# Side-chain variants of a minibinder against a Nosematidae proteasome alpha-type protein

The target is a proteasome alpha-type subunits domain-containing protein from Nosematidae, possibly represented here by a single domain.

Target sequence: MSSNTFSEEGRLLQTEYAIKNVAKGGTIIGLVCTDGIILLGINKTELVDENEKIYKINPNVYISVCGLFGDAMLLKKYGQIKAQEFLEEFDYDCNIDRICQYISEKKQFFTQCNNTRPFGISFLYAGHVKNNYKLCSTDPSGTLNEWKGVCFGENEDGINNGLKNDLPDEDLDLEKGTLELFKILSKLTECNSKDYKKYEILHYKINGTRFLSFDEIEKILQKVEEEKFKK

Starting binder sequence: SSSDDRDADEILLWGMVAAVDAEDLDEVYPLFEEAAGSNMSPPMAAAVEEIKRLLDLAERGEISFRELIRQFLDSDPFDAFLRRN

Modelled complex:
Amino acid sequence: MSSNTFSEEGRLLQTEYAIKNVAKGGTIIGLVCTDGIILLGINKTELVDENEKIYKINPNVYISVCGLFGDAMLLKKYGQIKAQEFLEEFDYDCNIDRICQYISEKKQFFTQCNNTRPFGISFLYAGHVKNNYKLCSTDPSGTLNEWKGVCFGENEDGINNGLKNDLPDEDLDLEKGTLELFKILSKLTECNSKDYKKYEILHYKINGTRFLSFDEIEKILQKVEEEKFKK
Amino acid sequence: SSSDDRDADEILLWGMVAAVDAEDLDEVYPLFEEAAGSNMSPPMAAAVEEIKRLLDLAERGEISFRELIRQFLDSDPFDAFLRRN
């Protein structure tokens, strides 16, 4: 066995390992609605005072992260610096397509070089192009996809099935969409209103992006509980 | 060439951050030794000194390892390292 051949086989296994490890990470969900995009993250422990799943890259792009914390923070910072360099060069903030390309290319670099390992993270990106909301992802290999709705991490198979099969056929706005996401989650896991501090929820909206407060999250969870006990 | 040297520095520095994130001190100190034996660029040398300083604080319990990563990635040495112009 030559070192080159063994090194290539080891690198392919590392990429497969990284992809499998993302599926064990804390859940992230994205959903495109009529008036914006929902990014939802679930933490395994109660949030203390800092976001752990959802971050701003620039005024146009927010991300959610699933996988290794250090890898996520490195790539988040890299994306922020590239976005700032773009702004300095062109005098406007770059869009989601450009940010996705920067991150995808960096991920691909780390899958191709000797003495590296793949990044152990998937990103979801919320943004817009010409007033059309756009939800994208990059996996550990740097593969870029666009979605109407998607989940990565813990329970991803069940949640993705719910996104495909359990949403109403009608268009959903941010408020209704958030409620529907929790209904899907409640079928697969305990959605106790007392666990509201485990969630990070962003409503991405042109000129109106905001995080939901813990009070808002608790009330949504209570509404889901009430609907489960129909009268 | 110079781009290859910068790529090697980046790979080594990413490895340090990953080892710190894993709290794998047996991995991080050999990486410091490897960096010390290499021809580090001035930005790389500054970045390595900053992560060493923050690691000392974390080992003393003054900050968490997660806070170490946050502070290092927001530091002036790391910003200077990442800028490629």

All structures and binding outcomes described here are computational predictions, not measurements.

## 1. Asp21 to Trp

Changing Asp21 to Trp in the binder's first helix makes the modelled interaction much weaker. Aspartate rests against target Phe69 and Gly70 and hydrogen-bonds to the backbone of Gly70. Tryptophan still touches both but loses the bond, while binder Ile69 and Arg70 lose contact with target Phe69. The missing bond and the added bulk may both contribute. The starting design remains the current lead.

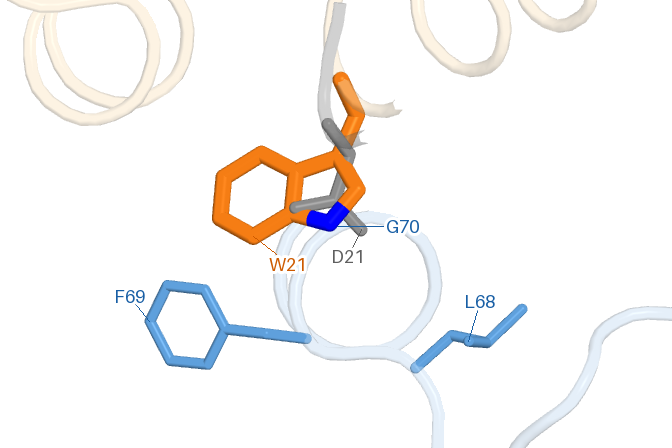
Binder Asp21 to Trp, with the old side chain in gray, the new one in orange, and target Leu68, Phe69 and Gly70 in blue. The close-ups each come from a single predicted structure, whose polar contacts are dashed; the text follows the consensus of the predictions, so the two can differ.

## 2. Arg66 to Glu

The variant with Arg66 to Glu, in binder helix 4, ranks about level with the current lead. A salt bridge to target Glu52 gives way to a close pairing of negative charges, while contact with target Phe69 persists. Tolerance of a charge reversal suggests that this bridge contributes little. Arginine is retained.

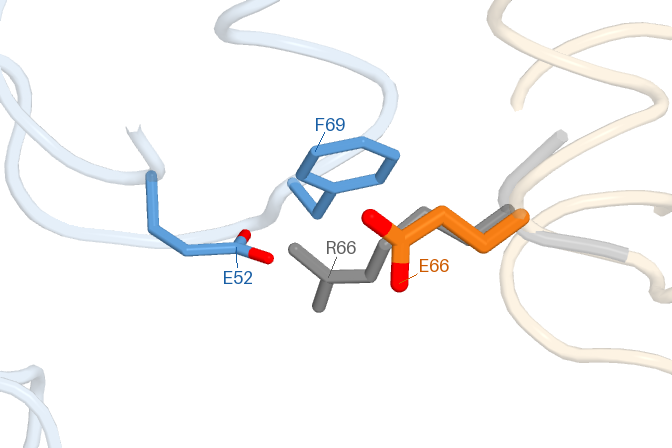
Binder Arg66 to Glu, beside target Glu52 and Phe69.

## 3. Phe78 to His

In binder helix 5, Phe78 to His leaves the modelled interaction essentially unchanged. Phenylalanine lies against target Leu74 and Lys77, whereas the smaller, more polar histidine reaches only Lys77. Elsewhere, binder Trp14 gains contact with target Arg117, and binder Glu10 parts from target Phe110. The ring's contact with Leu74 appears dispensable, but the edit is not carried forward.

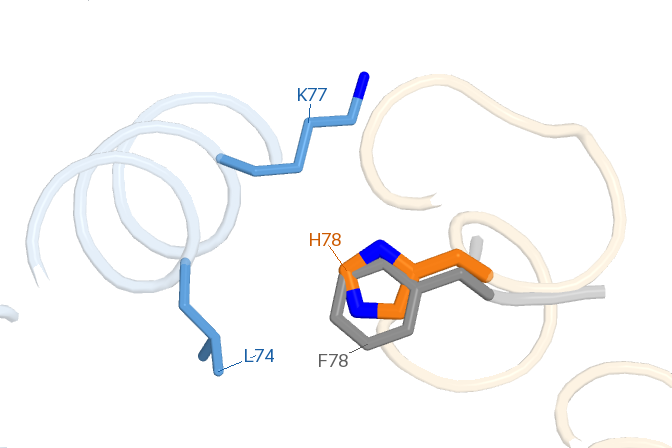
Binder Phe78 to His, with target Leu74 and Lys77.

## 4. Pro30 to Ala

Pro30 to Ala, in binder helix 2, ranks higher, and this variant becomes the current lead. Neither residue makes lasting contact with the target, so the contacts do not explain the gain. Proline lacks the amide hydrogen used in helical hydrogen bonding, whereas alanine favors helices, so the edit may act by steadying the binder's own fold.

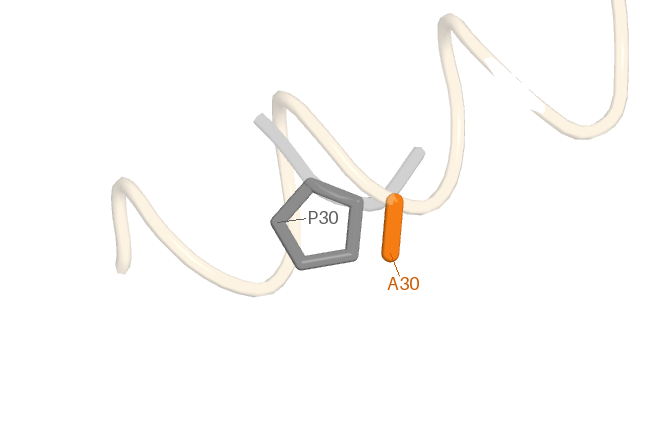
Binder Pro30 to Ala, with no target residue near enough to be drawn.

## 5. Asp74 to Ala

The ranking hardly moves with Asp74 to Ala in binder helix 4. Aspartate forms a salt bridge with target Lys77, which the short, uncharged alanine only grazes. Binder Trp14 meanwhile picks up contact with target Phe119. The bridge seems to matter little, as is common for charge pairs that compete with water. The current lead keeps its aspartate.

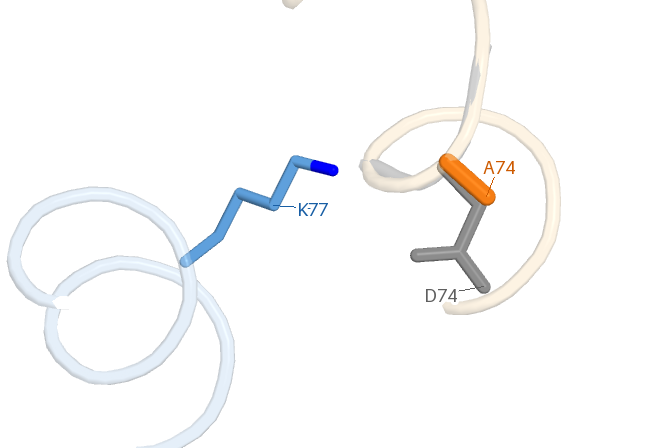
Binder Asp74 to Ala, next to target Lys77.

## 6. Trp14 to Phe

With Trp14 to Phe in binder helix 1, the modelled interaction gets stronger, and the edit joins Ala30 in the current lead. Tryptophan contacts target Leu74 and Phe110; phenylalanine keeps both and adds target Phe119. Tryptophan also reaches Phe119 in some earlier models, however, so that contact is a doubtful explanation. This hydrophobic patch may simply accommodate a side chain smaller than tryptophan more easily.

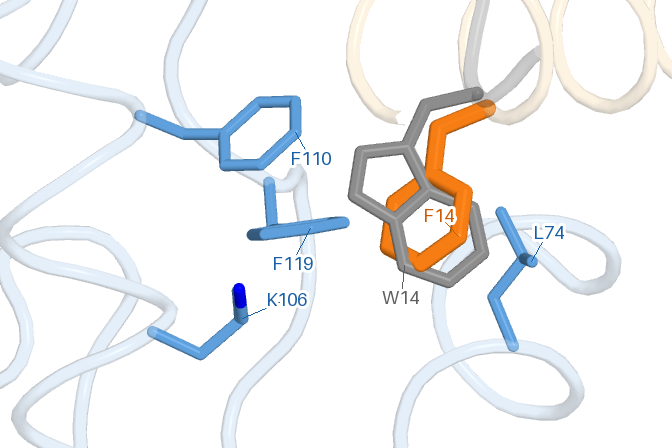
Binder Trp14 to Phe, among target Leu74, Lys106, Phe110 and Phe119.

## 7. Glu10 to Asp

Changing Glu10 to Asp in binder helix 1 makes no appreciable difference to the ranking. Although shorter by a methylene group, aspartate preserves the salt bridge to target Lys106, which may explain the tolerance. Binder Val17 and Ile69 come into contact with target Gly70, and binder Phe78 loses touch with target Leu74. The edit is not kept.

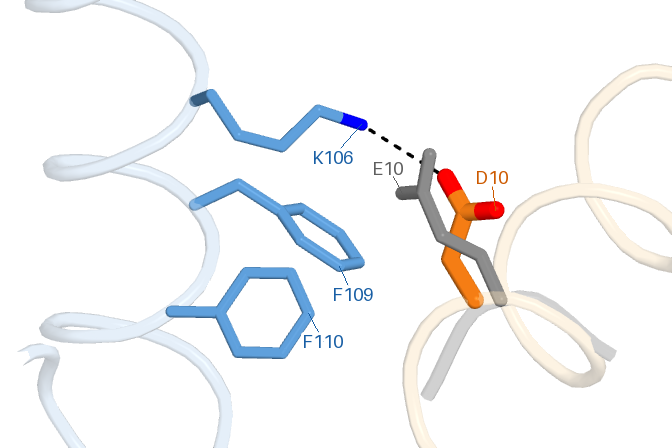
Binder Glu10 to Asp, with target Lys106, Phe109 and Phe110.

## 8. Leu82 to Met

Leu82 to Met, in binder helix 5, ranks on a par with the current lead. Both side chains sit against target Tyr78 and Ile81, and the variant adds a contact between binder Leu73 and target Lys77. One hydrophobic residue apparently stands in for another of similar size. Leucine stays.

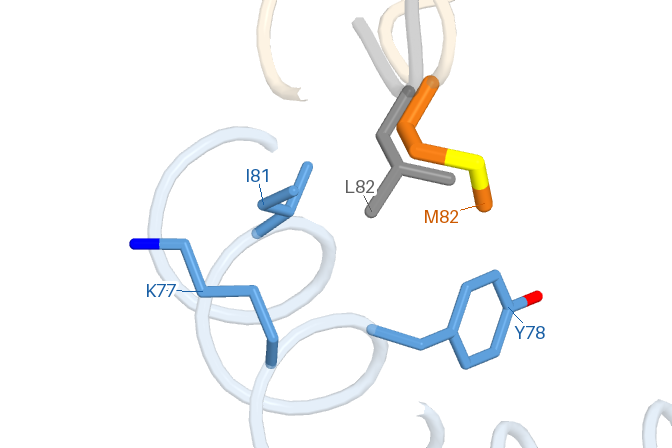
Binder Leu82 to Met, near target Lys77, Tyr78 and Ile81.

## 9. Asp21 to Ile

The variant with Asp21 to Ile, in binder helix 1, ranks far lower and is set aside. Isoleucine touches target Gly70 but loses both the hydrogen bond to its backbone and the contact with target Phe69. Binder Ile69 and Arg70 also come away from Phe69, and Arg70 no longer lies against target Glu50. New contacts of binder Glu10 with target Phe110 and binder Arg83 with target Glu85 do not compensate. As with tryptophan, losing the polar anchor seems to unsettle neighboring contacts.

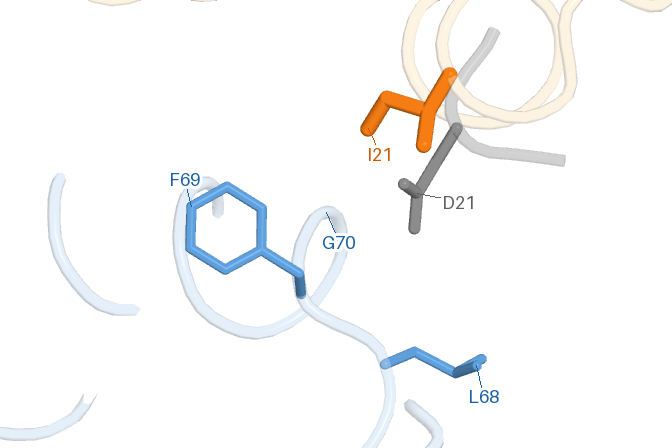
Binder Asp21 to Ile, beside target Leu68, Phe69 and Gly70.

## 10. Arg70 to Asn

In binder helix 4, Arg70 to Asn leaves the modelled interaction about as strong as before. Arginine lies along target Glu50 and Phe69 and forms salt bridges with Glu50 and Glu52. The shorter, neutral asparagine merely brushes target Phe69 and Met73. Arginine's extensive contacts therefore seem to add little net benefit. The current lead is unchanged.

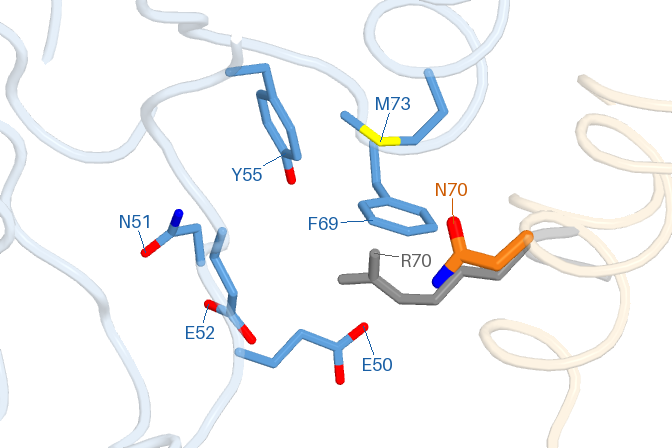
Binder Arg70 to Asn, with target Glu50, Asn51, Glu52, Tyr55, Phe69 and Met73.

## 11. Asp21 to Val

Changing Asp21 to Val in binder helix 1 weakens the modelled interaction, and aspartate is retained. Valine keeps only the contact with target Gly70, without the hydrogen bond. Again, binder Ile69 and Arg70 separate from target Phe69, and Arg70 stops resting on target Glu50. The penalty is milder than with isoleucine or tryptophan, perhaps because valine is smaller, but none of these side chains can accept a backbone hydrogen bond as aspartate does.

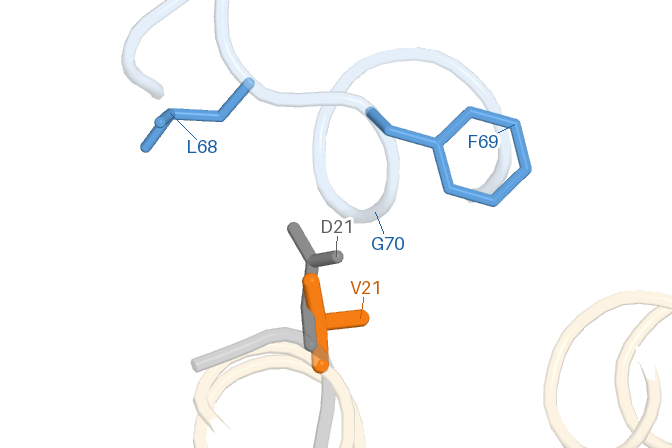
Binder Asp21 to Val, near target Leu68, Phe69 and Gly70.

## 12. Phe14 to Ala

Phe14 to Ala, in binder helix 1, ranks about the same as the current lead. Alanine maintains contact with target Phe110 but falls short of Leu74 and Phe119, and binder Phe78 also loses target Leu74. In possible compensation, binder Val17 and Ile69 meet target Gly70, and binder Asp21 gains a hydrogen bond to the backbone of target Phe69. The result suggests that the earlier gain at this position owes more to removing tryptophan than to adding a phenyl ring. Phenylalanine remains in place.

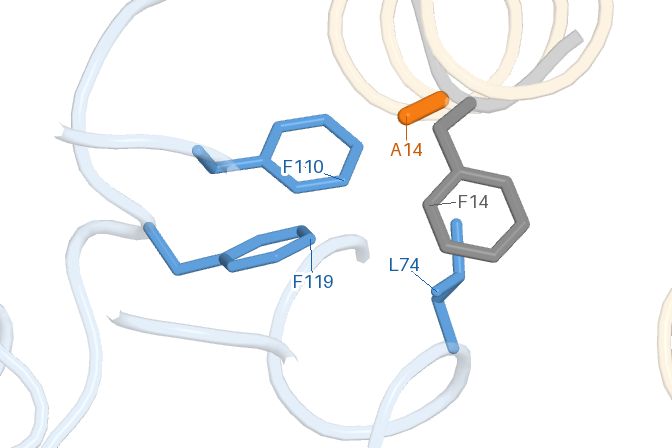
Binder Phe14 to Ala, with target Leu74, Phe110 and Phe119.

## 13. Val17 to Ser

With Val17 to Ser in binder helix 1, the variant ranks lower and is dropped. Valine makes a hydrophobic contact with target Leu74, which the small, polar serine scarcely reaches. Binder Phe78 loses Leu74 too, but that also happens in variants whose rank holds steady. The loss of nonpolar surface at position 17 is thus the likelier cause.

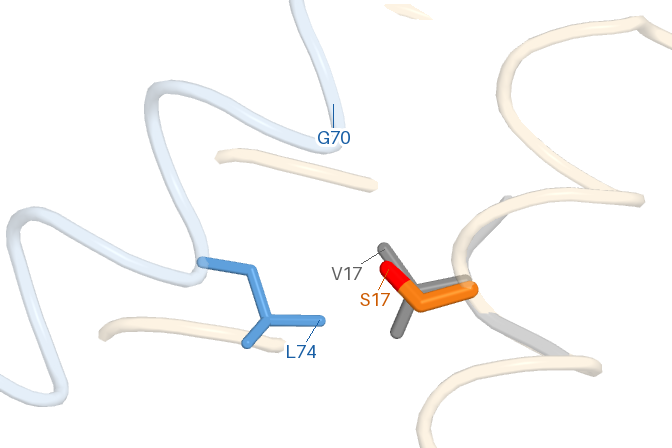
Binder Val17 to Ser, beside target Gly70 and Leu74.

## 14. Leu82 to Lys

In binder helix 5, Leu82 to Lys makes the modelled interaction weaker, so leucine is kept. Lysine preserves the contacts with target Tyr78 and Ile81 but brings a positive charge close to target Lys106. Elsewhere, binder Ile69 gains target Met73, while binder Arg70 and Phe78 lose their packing against target Glu50 and Leu74, respectively. Since the similarly flexible methionine is tolerated, the charge is probably responsible.

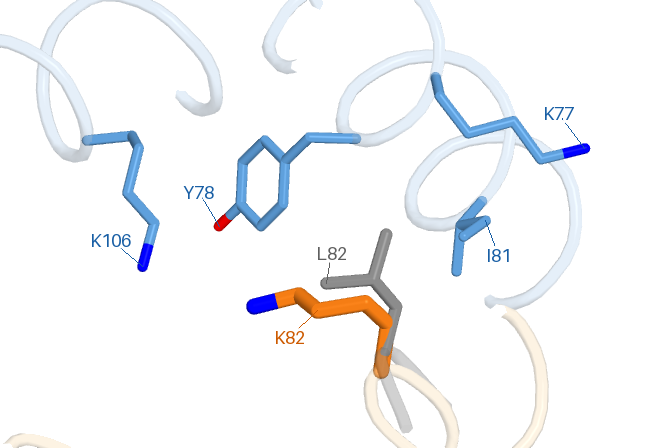
Binder Leu82 to Lys, among target Lys77, Tyr78, Ile81 and Lys106.

## 15. Asp74 to Glu

Asp74 to Glu, in binder helix 4, has no clear effect on the ranking and is not adopted. Aspartate pairs with target Lys77, and the longer glutamate bridges to target Lys76 as well. Together with the alanine variant, this suggests that charge pairing here counts for little, whether removed or extended.

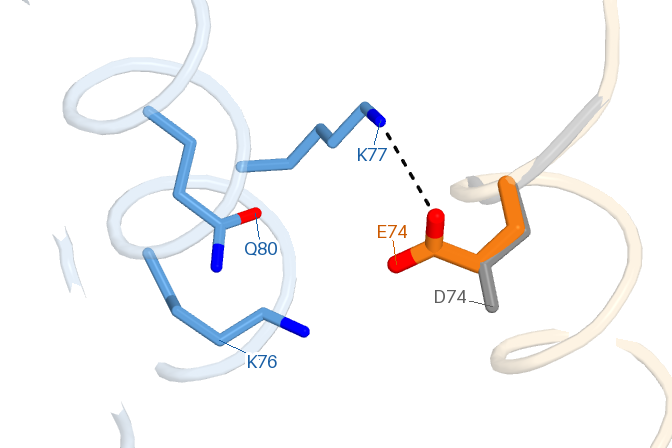
Binder Asp74 to Glu, with target Lys76, Lys77 and Gln80.

## 16. Arg70 to Gln

The variant with Arg70 to Gln, in binder helix 4, ranks alongside the current lead without replacing it. Glutamine stays against target Phe69 but gives up arginine's contact with target Glu50 and its salt bridges to Glu50 and Glu52. Binder Phe78 also slips away from target Leu74. As with asparagine, a neutral amide appears sufficient beside this acidic loop of the target.

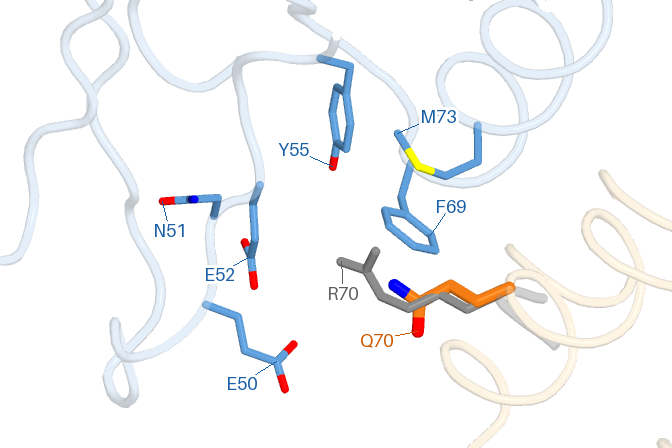
Binder Arg70 to Gln, near target Glu50, Asn51, Glu52, Tyr55, Phe69 and Met73.

## 17. Leu73 to Thr

Changing Leu73 to Thr in binder helix 4 strengthens the modelled interaction, and the variant becomes the current lead. Threonine contacts target Met73 and Leu74, just as leucine does, so the differences lie elsewhere. Binder Asp21 adds a hydrogen bond to the backbone of target Phe69, binder Val17 meets target Gly70, and binder Glu10 meets target Phe110, while binder Asp74 loses its bridge to target Lys77. The smaller side chain may let helix 1 settle closer to the target, although similar contacts arise in other variants without any gain.

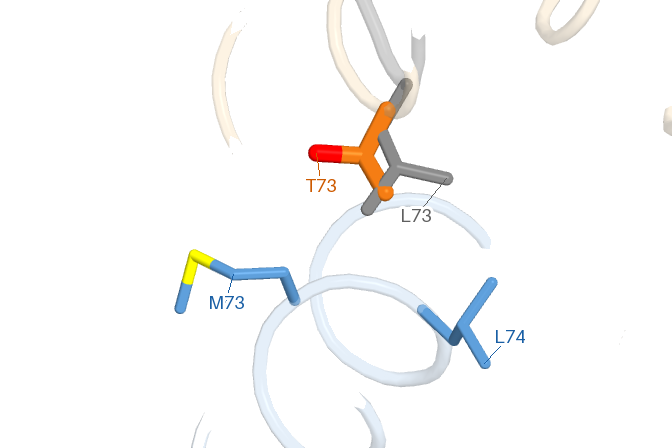
Binder Leu73 to Thr, against target Met73 and Leu74.

## The final design and what the predictions favor

The best design overall combines Pro30 to Ala, Trp14 to Phe and Leu73 to Thr. It ranks far higher than the starting design, and its interface is predicted with confidence.

Final binder sequence: SSSDDRDADEILLFGMVAAVDAEDLDEVYALFEEAAGSNMSPPMAAAVEEIKRLLDLAERGEISFRELIRQFTDSDPFDAFLRRN

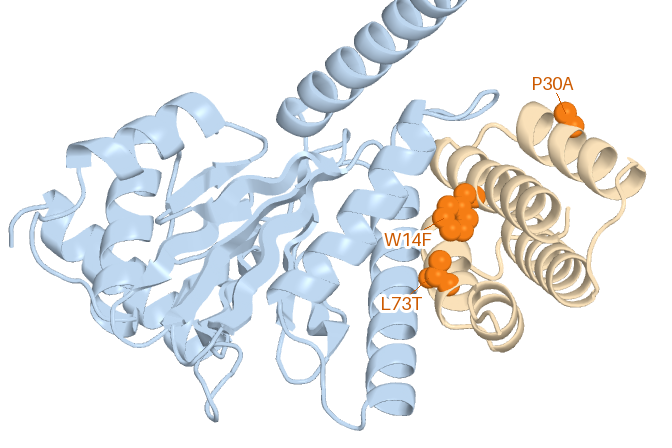
The final complex, with the target in pale blue, the binder in pale orange, and the edited side chains Phe14, Ala30 and Thr73 as orange spheres.

The modelled interface is carried by binder helices 1, 4 and 5. In helix 1, the predictions most clearly favor aspartate at position 21, where it hydrogen-bonds to the backbone of target Phe69 and Gly70. They also favor a nonpolar side chain such as valine at 17, against target Leu74, and something smaller than tryptophan at 14, beside target Phe110. In helix 4, threonine is preferred to leucine at 73. In helix 5, position 82 suits an uncharged hydrophobic residue, leucine or methionine, against target Tyr78 and Ile81. Away from the interface, alanine is preferred to proline at binder position 30.

Binder position 10 accepts either acidic residue opposite target Lys106, and position 78 accepts histidine as well as phenylalanine. The salt bridges from binder positions 66, 70 and 74 each appear dispensable, though they are only removed one position at a time. Other contacting residues, including binder Asp7, Ile11, Ile69 and Asp79, are never varied, so their preferences remain unknown.

The predictions argue against a bulky or hydrophobic replacement for binder Asp21 above all, and also against a small polar residue at 17 or a positive charge at 82.